Nanobody substitutions against the peptide chaperone PqqD

Target, the pyrroloquinoline quinone biosynthesis peptide chaperone PqqD from a Gemmatimonadota bacterium: MVPARCGRTRASSGVGSVNRPGPAVVPRIAPKARLQRDEVRDREVLLYPEGLVALNETGSAILNLCDGTRSVAEIVQALKQRYGAEGIEGDVTAFLDGLAAKGLVTYAPPAPPSYPPTPSAPPR

Starting nanobody (VHH): QVQLVETGGGLVQAGGSLRLSCAASGNISRFDELGWFRQAPGKQRELVAAITRGGSTDYADSVKGRFTISRDNTKGSVYLQMNSLKPEDTAVYYCAAADLLLGQLFWDYWGRGTQVTVSS

In silico complex, binder last:
Amino acid sequence: MVPARCGRTRASSGVGSVNRPGPAVVPRIAPKARLQRDEVRDREVLLYPEGLVALNETGSAILNLCDGTRSVAEIVQALKQRYGAEGIEGDVTAFLDGLAAKGLVTYAPPAPPSYPPTPSAPPR
Amino acid sequence: QVQLVETGGGLVQAGGSLRLSCAASGNISRFDELGWFRQAPGKQRELVAAITRGGSTDYADSVKGRFTISRDNTKGSVYLQMNSLKPEDTAVYYCAAADLLLGQLFWDYWGRGTQVTVSS
């Protein structure tokens, strides 16, 4: 008898052994942290109660895309388009994982499938 | 586990000088940068001076020519010589240390701060 190959479990929806963030997870700067411009060194910093991170241009670009609306894959795609860089997926995930380990970035699961859009134009 | 302890703050008249010292309880040569930050009442904490492991320095424009950061890896110490002090330099001064991770500087090690008050 062959066991069922399809998971019959209740929608292993986005689940599995998520040991590391996948490309579909959605990073967001943690609520305790915020971006701010440092005029002394002309760079962005990520401020939090325990300290700060002085960002280079790449770190700043990644974090400005971490607003909870883009998956890691979408962030990588946006960076490739802007900078023409290739093979950056590992660097982006390592950077985000490093911040997540310090509680400065959180990951959400992928958004559920969209429903048909409801027109939400403000009434006039 | 690194602990940083600032000394040398105090009250000084404008035009005077102070030398801040920061003693580290661990091996400071492991850090990629050491620095001094300051925070005046009601203001955000700001970088004043930083020094890399290789000895390169950087200063806020408002202190260039007046302040000098230095480090002594043998003693595990970092210093800020502050000359020609102005009332605008009044703040709590913090010693800090940073690790470089993936091209970013993580300033996660801080002293408790020492008060510098410059009177007219």

The site combined target strands carrying Y48 and G51 to A54, a helical face bearing A94, F95, L99 and K102, and loop residues including V40, R41, L55 and N56. The binder's CDR3 paired its backbone with target L52 and A54, while CDR1, CDR2 and framework residues met target R41. Numbering is sequential along each chain, not an antibody scheme.

All structures were computational predictions, and all outcomes were calculated from their interfaces, not measured. Each round modified the parent, the best design up to that point.

1. F106R replaced a CDR3 phenylalanine that rested against target V53, L99 and K102. The variant ranked far worse than the parent, and the model could not place it reliably. Arginine probably suited this patch poorly because it removed an aromatic ring and brought positive charge beside hydrophobic residues and a lysine.

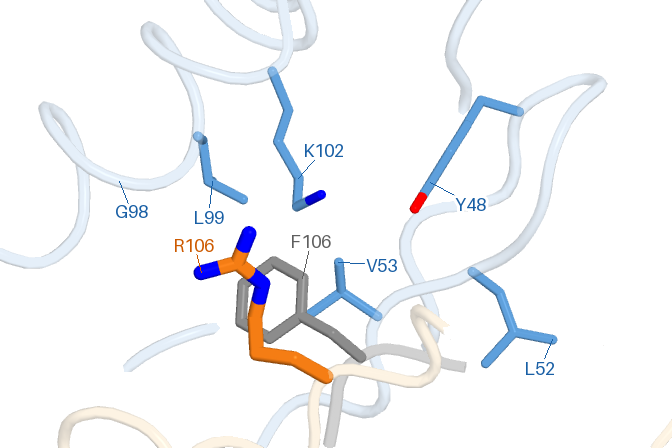
F106R is shown with the old side chain in gray, the new one in orange and target residues, including V53, L99 and K102, in blue. Dashes in these pictures mark polar contacts in a single prediction; a bond that most other predictions lack is treated as absent in the text.

2. Q104N shortened a CDR3 glutamine that lay against target L55 and F95 and hydrogen-bonded to the backbone and side chain of target N56. It scored about level with the parent, which was retained. Asparagine kept the packing and the bond to the backbone. The bond to the N56 side chain was lost, perhaps offset by a new one from the backbone of binder L102 to N56.

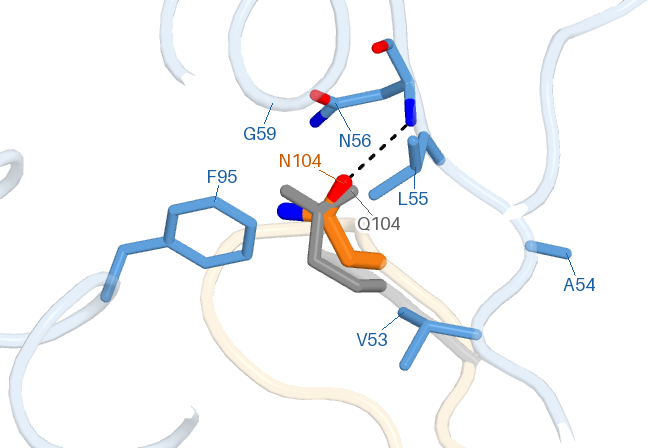
Q104N is shown beside target L55, N56 and F95.

3. D58N, Q104F and L105G were made together. In CDR2, D58 formed a salt bridge with target R41; in CDR3, Q104 engaged target L55, N56 and F95, and L105 packed and paired backbones with target A54. By the model, this variant was far less likely to bind. No dependable pose emerged. Lost charge, lost amide hydrogen bonds and a more flexible strand could each have contributed.

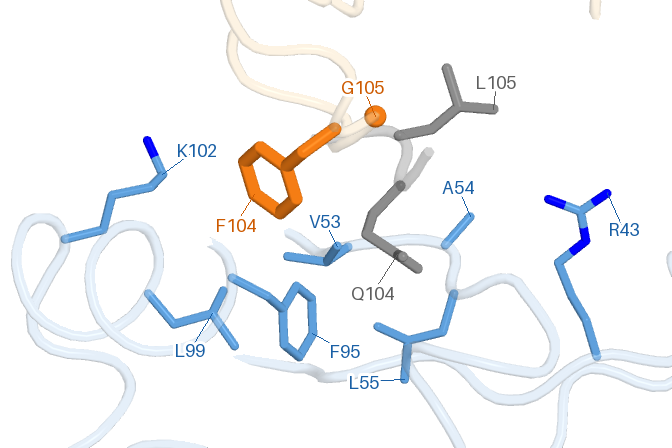
Q104F and L105G are overlaid on the parent's pose near target A54, L55 and F95.

4. Q104L put a hydrophobic side chain in place of the glutamine that touched target L55 and F95 and bonded to N56. The design scored below the parent. Leucine contacted target V53, L55, N56 and F95, but the glutamine's hydrogen bonds disappeared, as did the backbone bond from binder G103 to N56. The added packing, including binder L102 against target G98, apparently did not repay that polar loss.

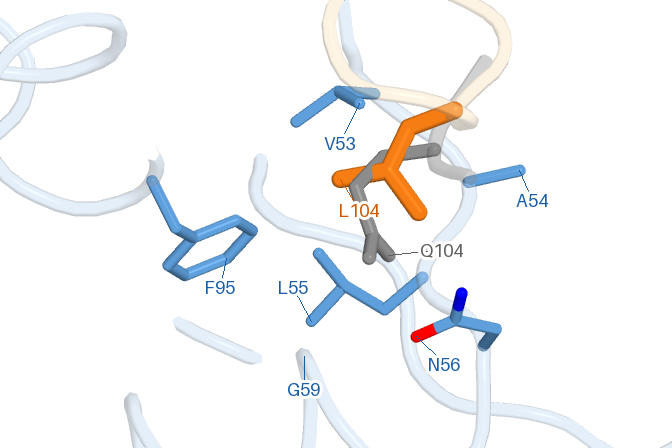
Q104L is shown among target V53, L55, N56 and F95.

5. F106Y added a hydroxyl to the ring seated on target V53, L99 and K102. It was predicted to improve binding, and this design became the parent. Tyrosine touched the same residues, so the contacts did not explain the gain. One possibility is that a ring with a polar tip suited a hydrophobic patch edged by lysine.

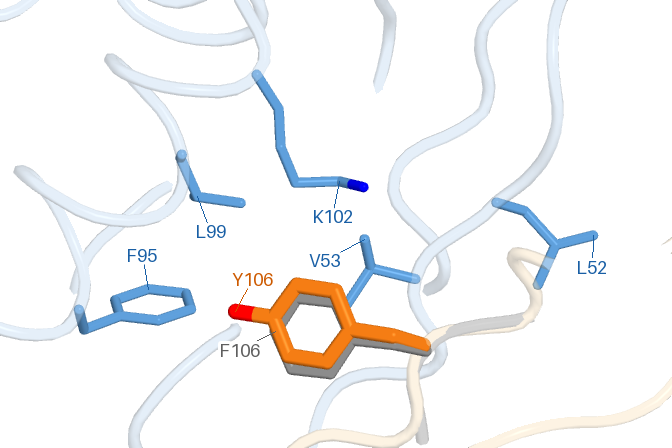
F106Y is shown near target V53, L99 and K102, with the old binder laid onto the new pose.

6. D99L, L101I and Q104N all fell in CDR3. Binder D99 and L101 had no persistent target contact, whereas Q104 met target L55, N56 and F95. The combination ranked better and was carried forward as the parent. Binder L99 and I101 still had no steady partners, and N104 kept only the packing on target L55 and the bond to the N56 backbone. Q104N alone had been neutral in an earlier parent, so the other substitutions may have helped shape the loop, but neither was isolated.

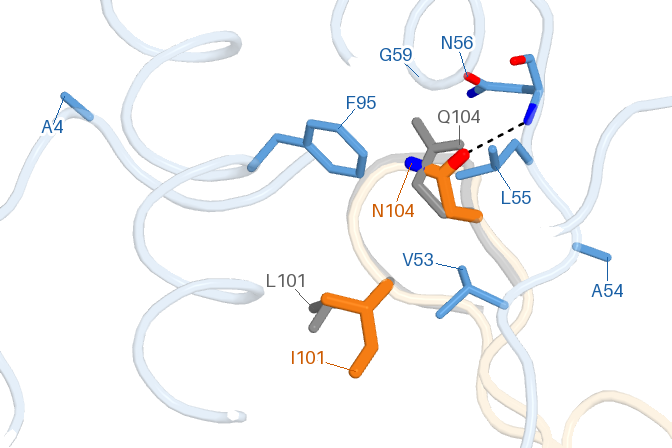
Q104N and L101I are shown with target L55, N56 and F95.

7. E33D, W107Y and D108W spanned CDR1 and CDR3. E33 formed a salt bridge with target R41, W107 packed and paired backbones with target L52, and D108 made a hydrogen bond to target Y48 and a salt bridge to K102. The result was expected to be a much weaker binder and had no trustworthy pose. A shorter acid, a smaller ring or the lost charge might have been responsible.

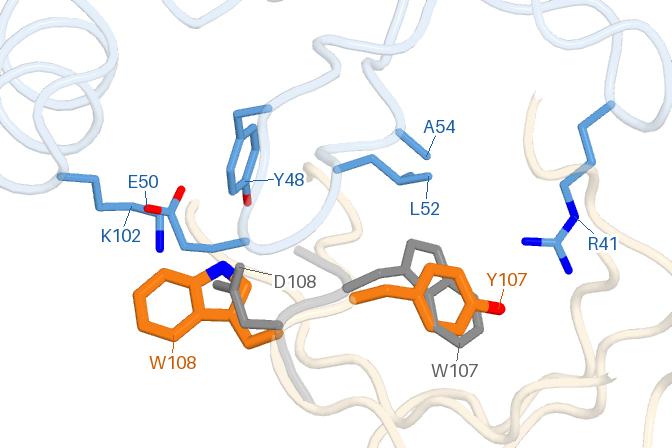
D108W and W107Y are overlaid on the parent's pose near target Y48, L52 and K102.

8. D108L alone exchanged the aspartate that engaged target Y48 and K102 for a nonpolar residue of similar shape. It ranked far below the parent, with no reliable placement on the target. Leucine can form neither a side-chain hydrogen bond nor a salt bridge, which suggested that these interactions helped anchor CDR3.

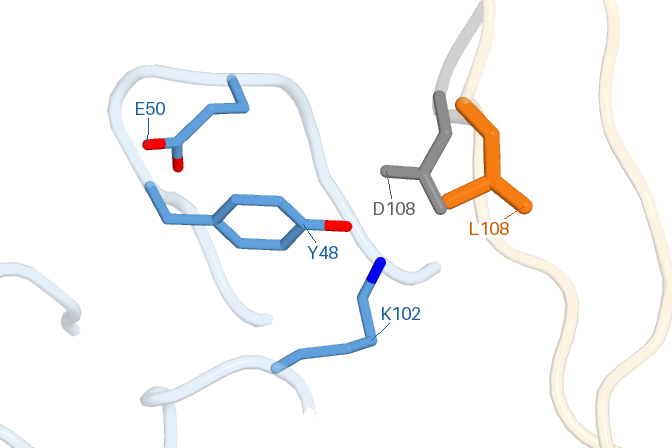
D108L is overlaid on the parent's pose beside target Y48, E50 and K102.

9. Y106F removed the hydroxyl from the ring lying on target V53, L99 and K102. The variant ranked worse, so tyrosine stayed. Phenylalanine had the same partners, again leaving the difference unexplained, but the preference seen in round 5 held in a second background.

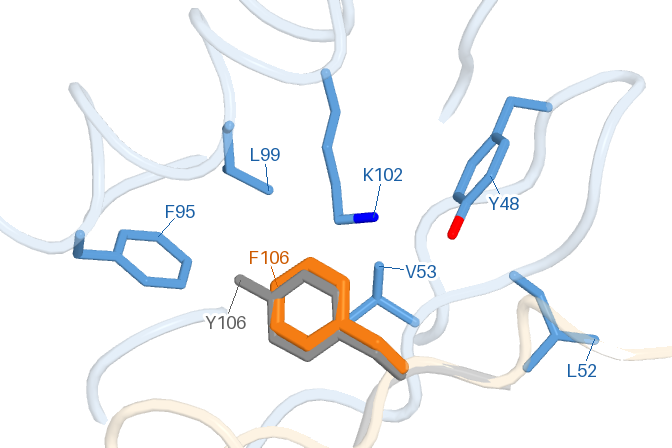
Y106F is shown against target V53, L99 and K102.

10. G55D introduced an acid at a CDR2 glycine that had no lasting contact with the target. Predicted binding was essentially unchanged, and the substitution was not kept. Aspartate found no steady partner either, and probably lay too far from the interface to matter.

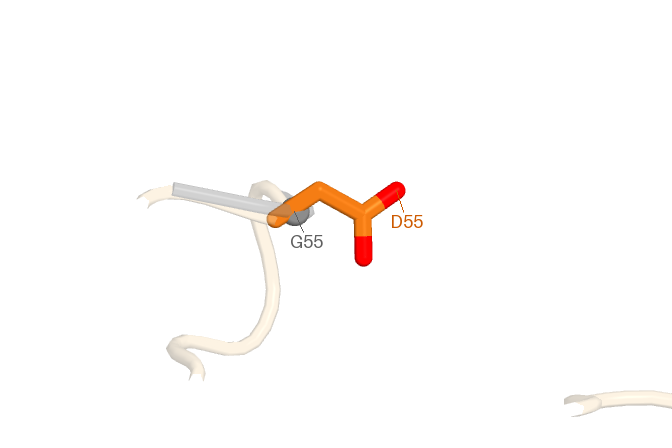
G55D is shown with no target residue close enough to draw.

11. D58R, G103A and Y106V altered the acid paired with target R41, the glycine whose backbone bonded to target N56, and the ring on target V53, L99 and K102. Together they were predicted to impair binding severely, and the model settled on no convincing complex. Repulsion from R41, a constrained loop and reduced packing were all plausible causes that this round could not separate.

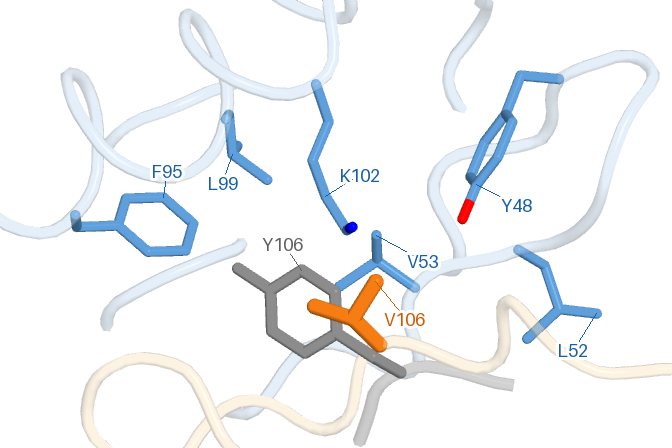
Y106V is shown near target V53, L99 and K102.

12. E33D, Y106Q and D108R changed, respectively, the partners of target R41, of the V53, L99 and K102 patch, and of Y48 and K102. The design scored far below the parent, and its position on the target was uncertain. Arginine may have repelled target K102, although the missing ring and shortened acid could also have mattered.

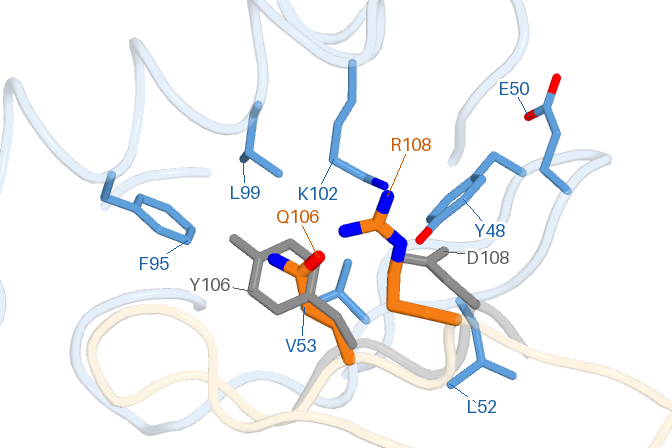
Y106Q and D108R are overlaid on the parent's pose near target Y48, V53, L99 and K102.

13. D108Q placed a longer, neutral amide where aspartate had bonded to target Y48 and K102. The model judged this variant much less likely to bind. Glutamine still hydrogen-bonded to K102, but the salt bridge and the bond to Y48 were gone. Taken with D108L, this implied that polarity alone was insufficient and that aspartate's charge, perhaps also its short reach, was important.

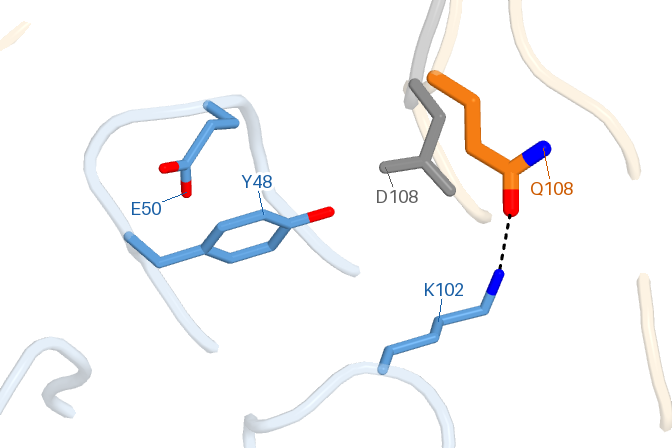
D108Q is shown beside target Y48, E50 and K102.

14. N104R, L105Y and W107I lay along the CDR3 stretch that followed the target strand. N104 contacted target L55 and the N56 backbone, L105 paired backbones with target A54, and W107 paired with and lay against target L52. The variant ranked far worse and yielded no credible pose. Backbone pairing needs neighboring side chains to fit, so added bulk at 104 and 105 or loss of the indole may have disrupted it.

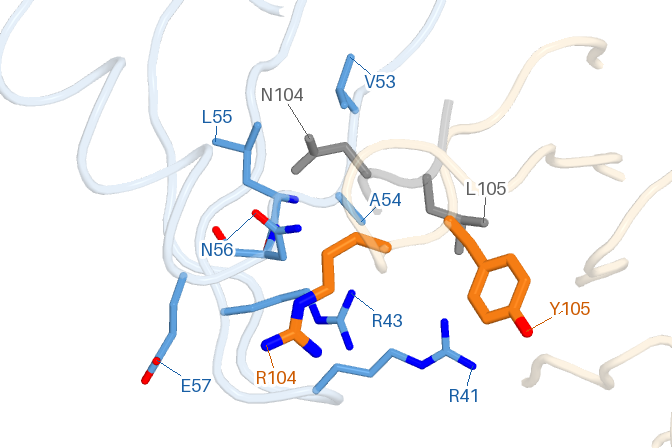
N104R and L105Y are overlaid on the parent's pose near target A54, L55 and N56.

15. L102G removed the CDR3 side chain that leaned on target A94 and F95. The design ranked about the same, and the parent kept its leucine. Glycine only grazed target N56. The leucine's packing on the helix therefore seemed to contribute little, or was balanced by added loop freedom.

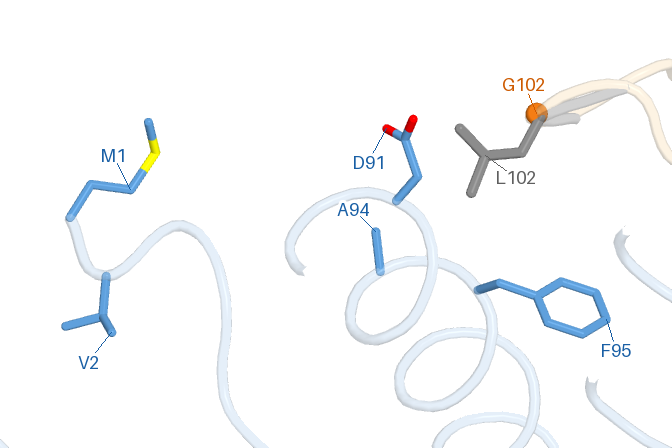
L102G is shown near target D91, A94 and F95.

16. A50Q, G103D and L105F enlarged a CDR2 alanine that brushed target R41 and the CDR3 residues whose backbones bonded to target N56 and A54. A much weaker binder was predicted. The new residues preserved those contacts, but elsewhere binder E33 lost its salt bridge to target R41, and framework F37 and L47 came away from target L52 and V40, respectively. The added bulk may have shifted the nanobody's body, though no single substitution could be blamed.

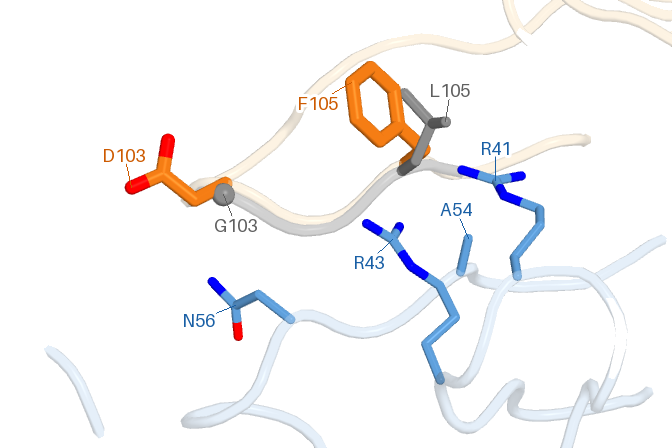
L105F and G103D are shown with target R41, R43, A54 and N56.

17. G103R gave a long, charged side chain to the glycine whose backbone bonded to target N56. It scored far below the parent. The nanobody adopted a different pose, in which arginine lay against target D91 and A94 and formed a salt bridge with D91, without the N56 bond. The new ion pair apparently could not compensate for leaving the original arrangement.

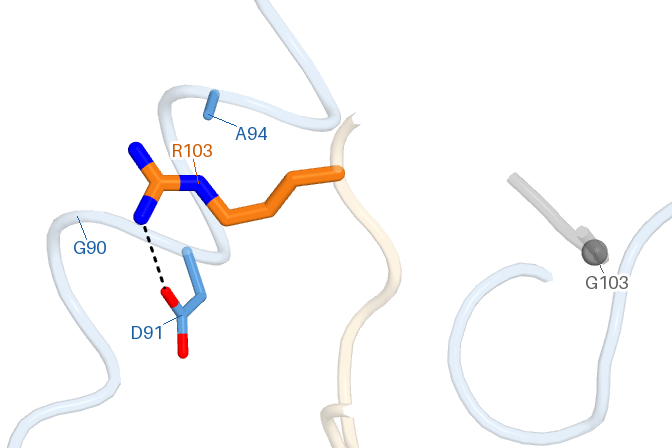
G103R is shown near target G90, D91 and A94, with the old binder laid onto the new pose.

The best design was the parent from round 6, carrying D99L, L101I, Q104N and F106Y. It ranked far better than the start, and its interface was predicted with confidence.

Final nanobody: QVQLVETGGGLVQAGGSLRLSCAASGNISRFDELGWFRQAPGKQRELVAAITRGGSTDYADSVKGRFTISRDNTKGSVYLQMNSLKPEDTAVYYCAAALLILGNLYWDYWGRGTQVTVSS

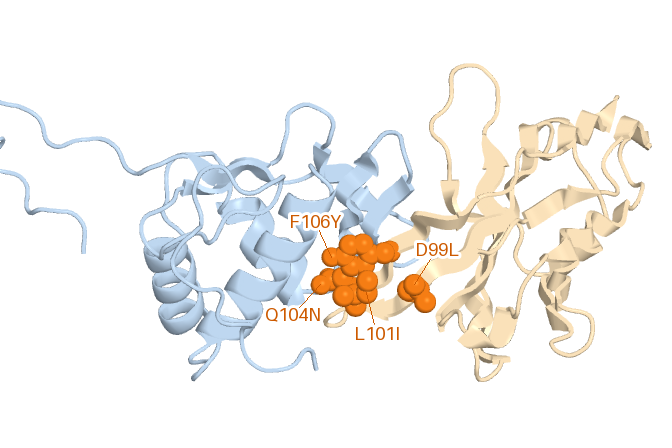
The final complex is shown with the target in pale blue, the binder in pale orange and the side chains that differ from the start as orange spheres.

The predictions favored a CDR3 running along the target strand, with the backbones of binder L105 and W107 paired to target A54 and L52. The clearest side-chain preferences were aspartate at binder 108, facing target Y48 and K102, and an aromatic ring at binder 106, with tyrosine preferred over phenylalanine. Binder 104 favored an amide, either asparagine or glutamine, able to bond to the target N56 backbone. Glycine fared best at binder 103, although only arginine was tested there alone.

Outside CDR3, the favored pose had binder E33 and D58 paired with target R41, framework F37, L47 and W110 supplying packing, and binder Q44 bonded to target Q36. None of these was changed alone, so their individual importance remained uncertain. Binder 55 and 102 tolerated the substitutions tried. The predictions argued against removing the charge at binder 108, placing arginine at 103 or 106, and trading the hydrogen bonding at 104 for hydrophobic contact.